The starting design is a 112-residue nanobody that sits against a largely helical face of VapC, the tRNA(fMet)-specific endonuclease of a type II toxin-antitoxin system from Treponema. All structures and effects on binding described here come from computation, not experiment.

Target sequence: MKYFLDTNVIIDALKDKTELLRSHFEKVNSTDIYIPSIVIAELEYGALHSSNYERNKSLYELFIKEFAVIPFDRQCCESYGRIRQKLSEKGLVIGSNDMLIAATSITYSAVLVTHNVREFSRIDGLVVEDWLK

Starting nanobody: EVQLVESGGGLVQAGGSLRLSCVASGIISSSSARAWYRQPPGNERDWVATIYKENSKYADSVKGRFTVSRDNAKNTLYLQMNSLEPEDTATYYCWDLEYDIWGQGTLVTVSS

Folding the sequences together gives this model.
């Protein structure tokens, strides 16, 4: 089973704040964990936006080094279009990056690991897990 | 309460070496990221090095001269500083990500 990490999960894993999150990482093979390229873009922006760019860049680079990266590629574009159209038909608003991350997860039949279950549950066909529960 | 205490600073001649220590007074996860910073007199704090698990990264200005390490059994973070230059003169701080806390700092003065 493939697990795709969203941005906030990576931040929380780096902080190592909970035993529950740590235990989930220990139960899953690192070869089954992937980082969407959009999540890396968010981490880079977060570092640039912070007062501690070099530290925060070093932190996320050291974290993602352990896992494979999954690009948002042409196959993801079809899933993205479908997601955005369905949300528009329902009058629902979800962040642009969240739609790209969800599209990547659906395209590769992955479980999206996120703390933002409420927002992502609005997307049909997306499998979501919250590793804080 | 977790507190960080740096030590090992002092006066050293250019080209010399020092090893700084940062001792934690409580339990910090062995996988928590930790960092060294330095604040030159009259300047902002500058990042020096980060360690996470078995891997580290360094500021370009200290690469090859400084080494960060830790001893989890002693709850201690180290910074080995070699080939010191006057520009390395600063108060050195350790930082822990898990608790987002700083130590009080230890002064390093490098004379020419």

Numbering is sequential along each chain and follows no antibody scheme. In the binder's CDR2, Y52 lies against target L14, L62 and F63, T50 hydrogen-bonds to target S58, and K53 and K57 form salt bridges with target E66 and E61, respectively. CDR1 residues S29 and S31 hydrogen-bond to target D16. In CDR3, W95 rests on target R55, and L97 on target L14 and L59. Framework residues Y37 and W47 together cover target N52, E54, R55 and S58. Each candidate is built on and compared with the best design so far, called the template.

If L97N is made in CDR3, the binder is predicted to bind the target far better. The leucine's nonpolar contacts with target L14 and L59 give way to a hydrogen bond from asparagine to the L14 backbone, suggesting that this main-chain site suits a polar partner. Nearby, binder S29 settles against target D16 and binder E98 against target K17, while binder S31 loses its hydrogen bond. This candidate becomes the template.

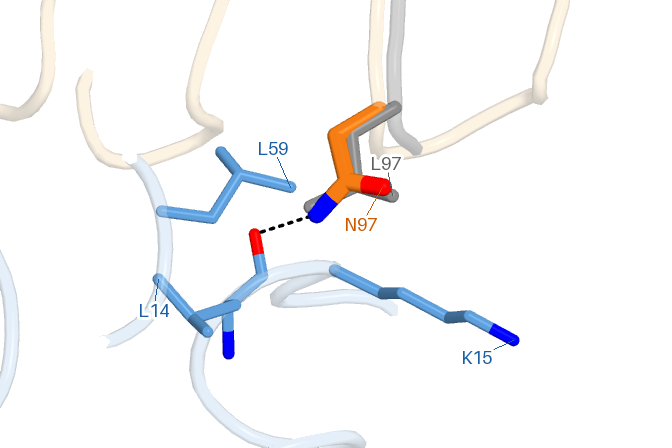
L97N beside target L14, K15 and L59, with the old side chain in gray, the new one in orange and target residues in blue. Here and below, any dashes link polar atoms that lie close in one sampled model; the discussion ignores those that don't recur across predictions.

The binder with Y52N in CDR2 should bind far less avidly than the template. The tyrosine covers target L14, L62 and F63, whereas the variant has no reliably modelled position. A short polar amide is probably a poor replacement for an aromatic ring on this hydrophobic patch.

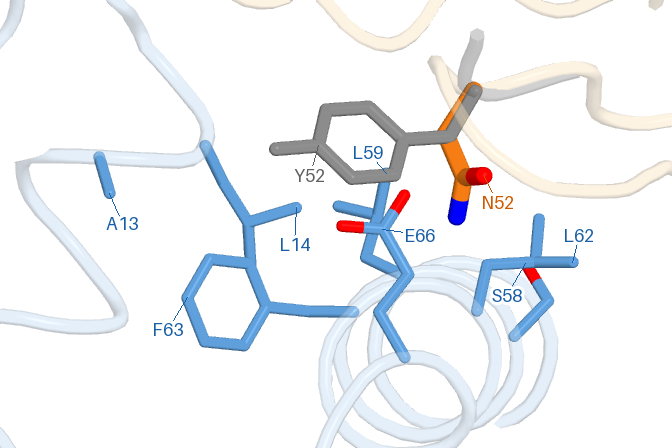
Y52N superimposed on the template's pose, with target residues including L14, L62 and F63.

Variant T50Q, also in CDR2, is modelled as a compromised binder. In the template, threonine hydrogen-bonds to target S58 and fits against S58, L59 and L62. With glutamine the nanobody adopts a different pose, in which this residue only grazes target G125, L126 and V127. The longer side chain may not fit against the original helix.

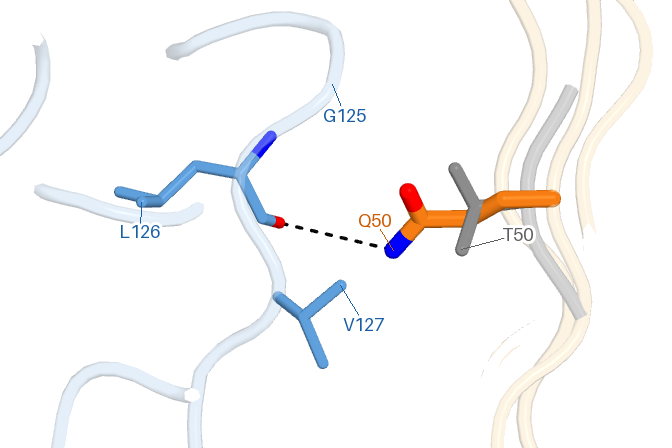
T50Q near target G125, L126 and V127, with the template superimposed on the candidate's pose.

If N55I is introduced into CDR2, the expected binding is far worse. The asparagine lies against target K65, and with isoleucine no dependable complex emerges. A branched hydrocarbon offers nothing to the lysine's charged end, which may contribute to the loss.

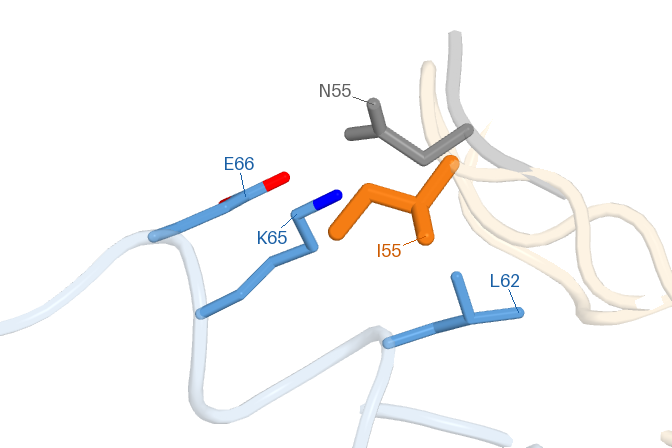
N55I placed on the template's pose beside target L62, K65 and E66.

The binder with W95Y in CDR3 should hold the target much less avidly than the template. Tryptophan spans target R55 and L59, but the tyrosine variant cannot be placed with confidence. The broader indole plausibly covers both the arginine and the leucine in a way that a single ring cannot.

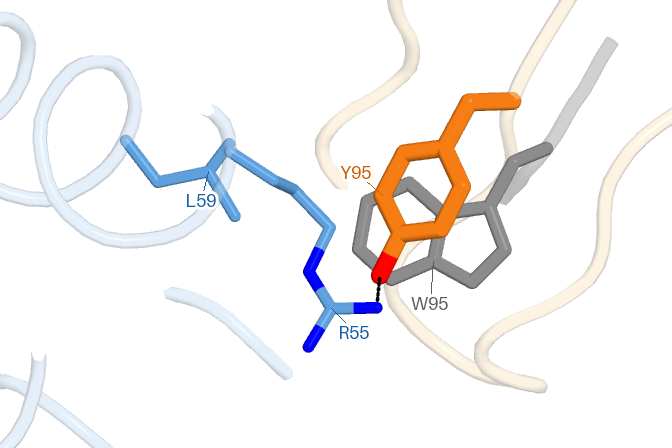
W95Y with target R55 and L59.

The variant combining Y52T and Y99G behaves in the model as a severely compromised binder. It gives up the CDR2 ring that meets target L14, L62 and F63, along with a CDR3 tyrosine that has no persistent target contact, and its pose is uncertain. Uncovering the hydrophobic patch is a likely cause, although glycine could also loosen CDR3.

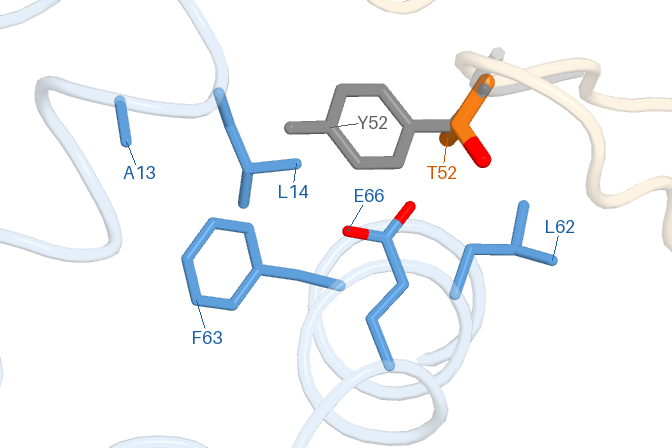
Y52T overlaid on the template's pose, with target A13, L14, L62, F63 and E66.

If S32Y is made in CDR1, the binder is predicted to bind far worse. The serine only brushes target L14, K15 and D16, and the tyrosine variant finds no well-defined binding mode. Light contact need not mean spare room, and a large ring may crowd this stretch of the target.

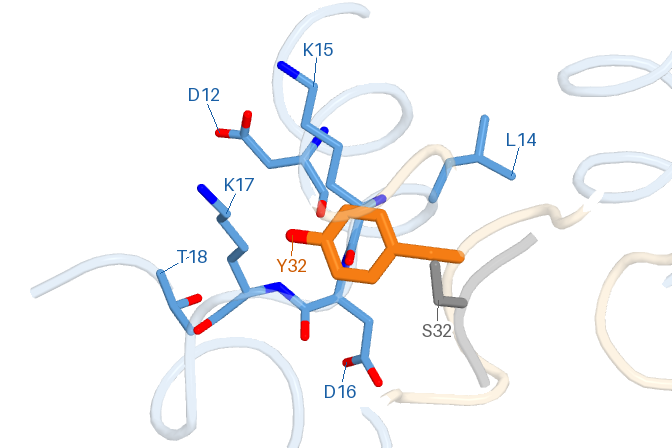
S32Y on the template's pose, with target residues including L14, K15 and D16.

The binder with Y52K and K53S should bind much less avidly than the template. Before substitution, binder Y52 covers target L14, L62 and F63, while binder K53 is only marginally in contact with target E66. Afterwards the complex is not reliably modelled. A charge on the hydrophobic patch is probably costly, though the two effects cannot be separated.

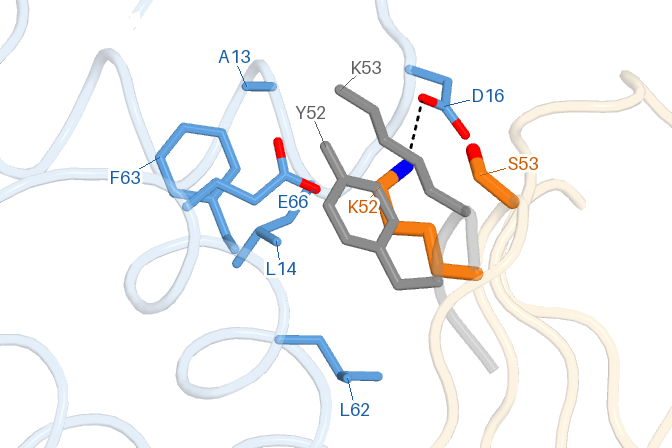
Y52K and K53S with target residues including L14, L62, F63 and E66.

Variant N55D is computed to be an improved binder. Aspartate keeps the asparagine's contact with target K65 and adds a salt bridge to it. Together with the isoleucine result, this suggests that the position suits a compact polar group, preferably one that complements the lysine's charge. N55D joins L97N in the template.

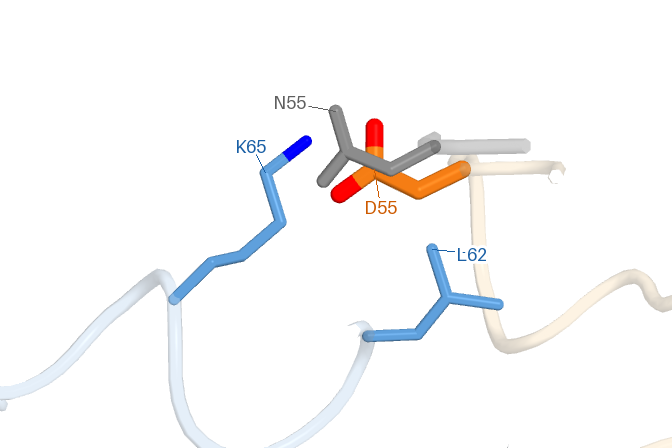
N55D with target L62 and K65.

If K57N is made in CDR2, predicted binding becomes far worse. The lysine runs along target S58, E61 and L62 and pairs with the charge of E61, whereas asparagine reaches only L62. Both length and charge appear useful here, and a salt bridge gained between binder K53 and target E66 does not compensate.

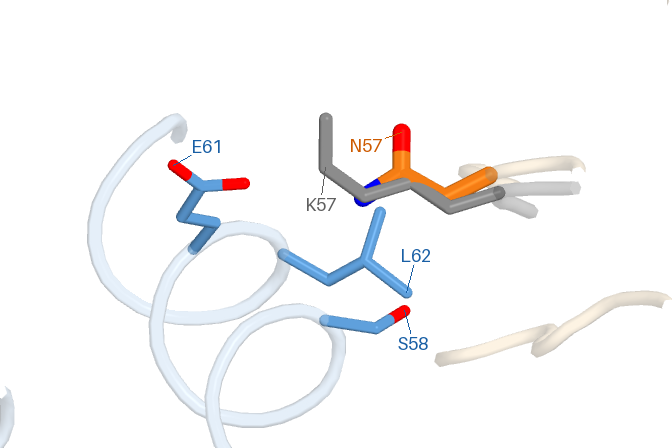
K57N with target S58, E61 and L62.

The binder with T50R, Y52F and Y99R should bind far less avidly than the template. The candidate, which has no trustworthy pose, lacks the threonine that hydrogen-bonds to target S58 and touches L62. It keeps a ring at the position facing target L14, L62 and F63, and the replaced binder Y99 has no stable contact to lose. A bulky arginine at position 50 is a plausible cause, but whether Y52F alone is tolerated remains open.

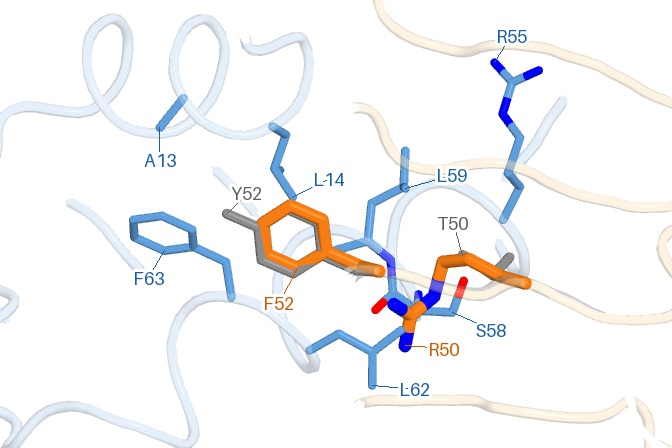
Y52F and T50R superimposed on the template's pose, with target residues including L14, S58, L62 and F63.

The variant carrying S29R, K57F and N97D is modelled as a heavily compromised binder. In the template, these positions supply a hydrogen bond to target D16, the salt bridge to target E61 and the hydrogen bond to the target L14 backbone, respectively. With polar contacts altered in all three CDRs, no convincing complex is found, and no single substitution can be blamed.

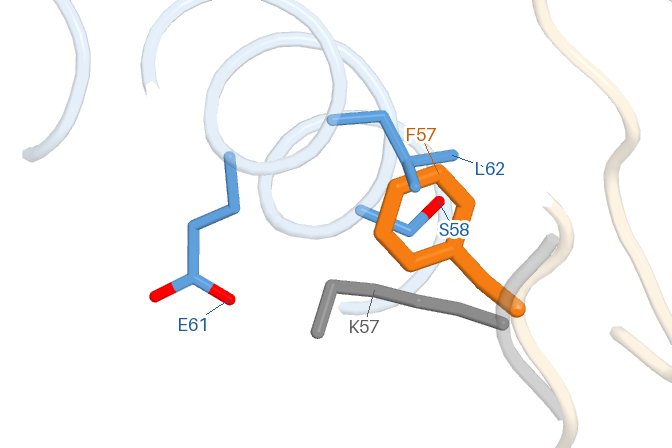
K57F placed on the template's pose beside target S58, E61 and L62.

If S29Y and E98Q are made together, the binder is expected to bind better. In CDR1, tyrosine trades the serine's hydrogen bond to target D16 for contact with target R22. In CDR3, glutamine stays against target K15 and K17, and a hydrogen bond to the D16 backbone replaces a backbone hydrogen bond to K17. Binder S31 also regains its bond to target D16, and binder T50 closes onto target S58. Either the new aromatic contact or the removal of a negative charge near D16 could help, and both substitutions enter the template.

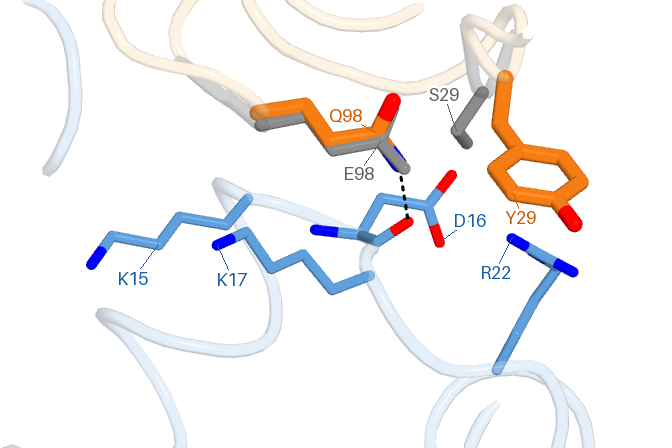
E98Q and S29Y with target K15, D16, K17 and R22.

The binder with A33Y and Y52M should bind much less avidly than this template. The CDR1 alanine sits just within reach of target L14 and L59, beside the patch covered by binder Y52, and the variant's placement is unresolved. Crowding at position 33, loss of the ring at position 52, or both could be responsible.

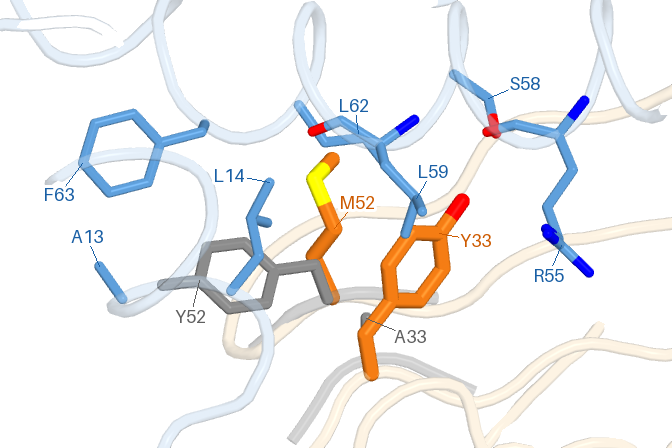
Y52M and A33Y overlaid on the template's pose, with target residues including L14, L59, L62 and F63.

Variant T50V is predicted to be a greatly weakened binder. Valine resembles threonine in shape but cannot hydrogen-bond to target S58, and of the contacts with S58, L59 and L62 it keeps only L59. Binder D55 also loses its packing against target K65, while a new hydrogen bond from binder Y37 to target R55 and contact between binder Q98 and target D16 fail to offset the losses. The comparison suggests that the hydroxyl matters as well as small size.

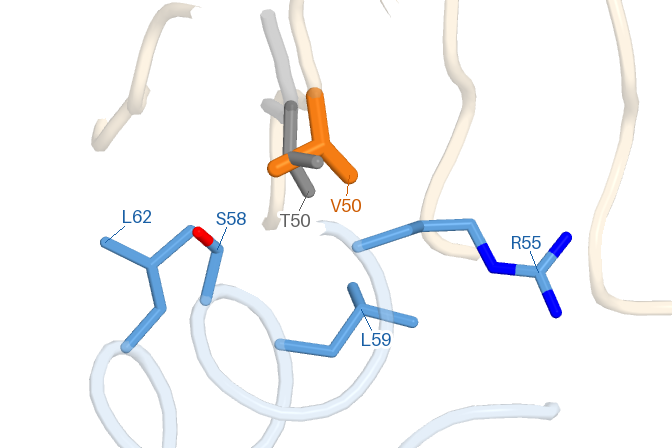
T50V with target R55, S58, L59 and L62.

If Y29S, S31F and S32A are combined in CDR1, the binder is predicted to bind better. The restored serine leaves target R22 and again hydrogen-bonds to target D16. Phenylalanine at position 31 gives up a hydrogen bond to D16 but lies against both D16 and R22, and alanine at position 32 turns a glancing contact into packing against target K15. The loop thus keeps a polar and an aromatic contact in what may be a better arrangement, even though binder Q98 loses its contacts with target K15, D16 and K17. The three substitutions are kept together, their individual contributions unknown.

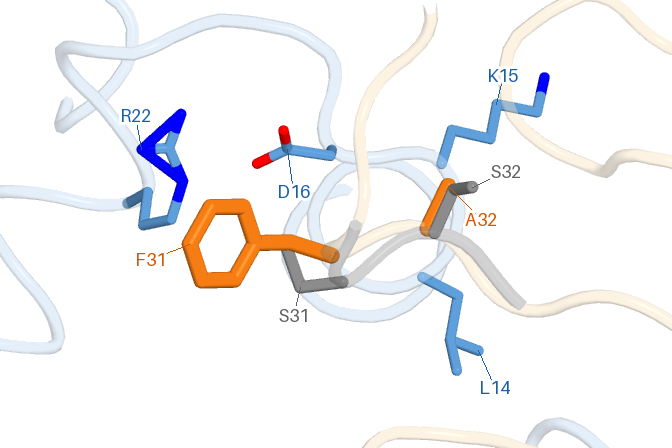
S31F and S32A with target L14, K15, D16 and R22.

This last candidate is the best overall. It differs from the start by S31F, S32A, N55D, L97N and E98Q, has a confidently modelled interface, and is predicted to bind far better than the starting nanobody.

Final sequence: EVQLVESGGGLVQAGGSLRLSCVASGIISSFAARAWYRQPPGNERDWVATIYKEDSKYADSVKGRFTVSRDNAKNTLYLQMNSLEPEDTATYYCWDNQYDIWGQGTLVTVSS

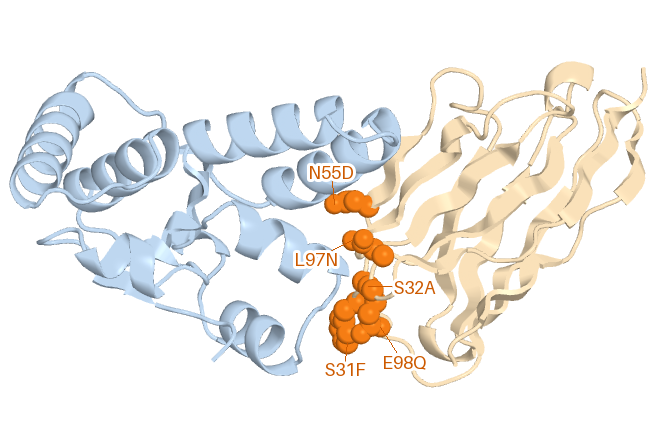
The whole final complex, with the target in pale blue, the binder in pale orange and the side chains that differ from the start as orange spheres.

Against this target, the predictions favor an aromatic core surrounded by well-matched polar groups. Binder Y52 covers target L14, L62 and F63, and binder W95 covers target R55 and L59, supported by framework Y37 and W47, which are not varied here. Position 50 is best served by a small hydroxyl-bearing residue facing target S58, and position 97 by an amide that reaches the target L14 backbone. Complementary charges line the helix, with binder D55 opposite target K65, binder K57 opposite target E61 and, less consistently, binder K53 opposite target E66. In CDR1, on the evidence of combined substitutions, the favored arrangement is a hydrogen-bond donor for target D16, an aromatic ring near target R22 and small residues at positions 32 and 33. In the binder, the predictions argue against bulk at 32 or 50, removing the hydroxyl at 50, nonaromatic residues at 52, a hydrophobic residue at 55, a short neutral one at 57 and a smaller ring at 95.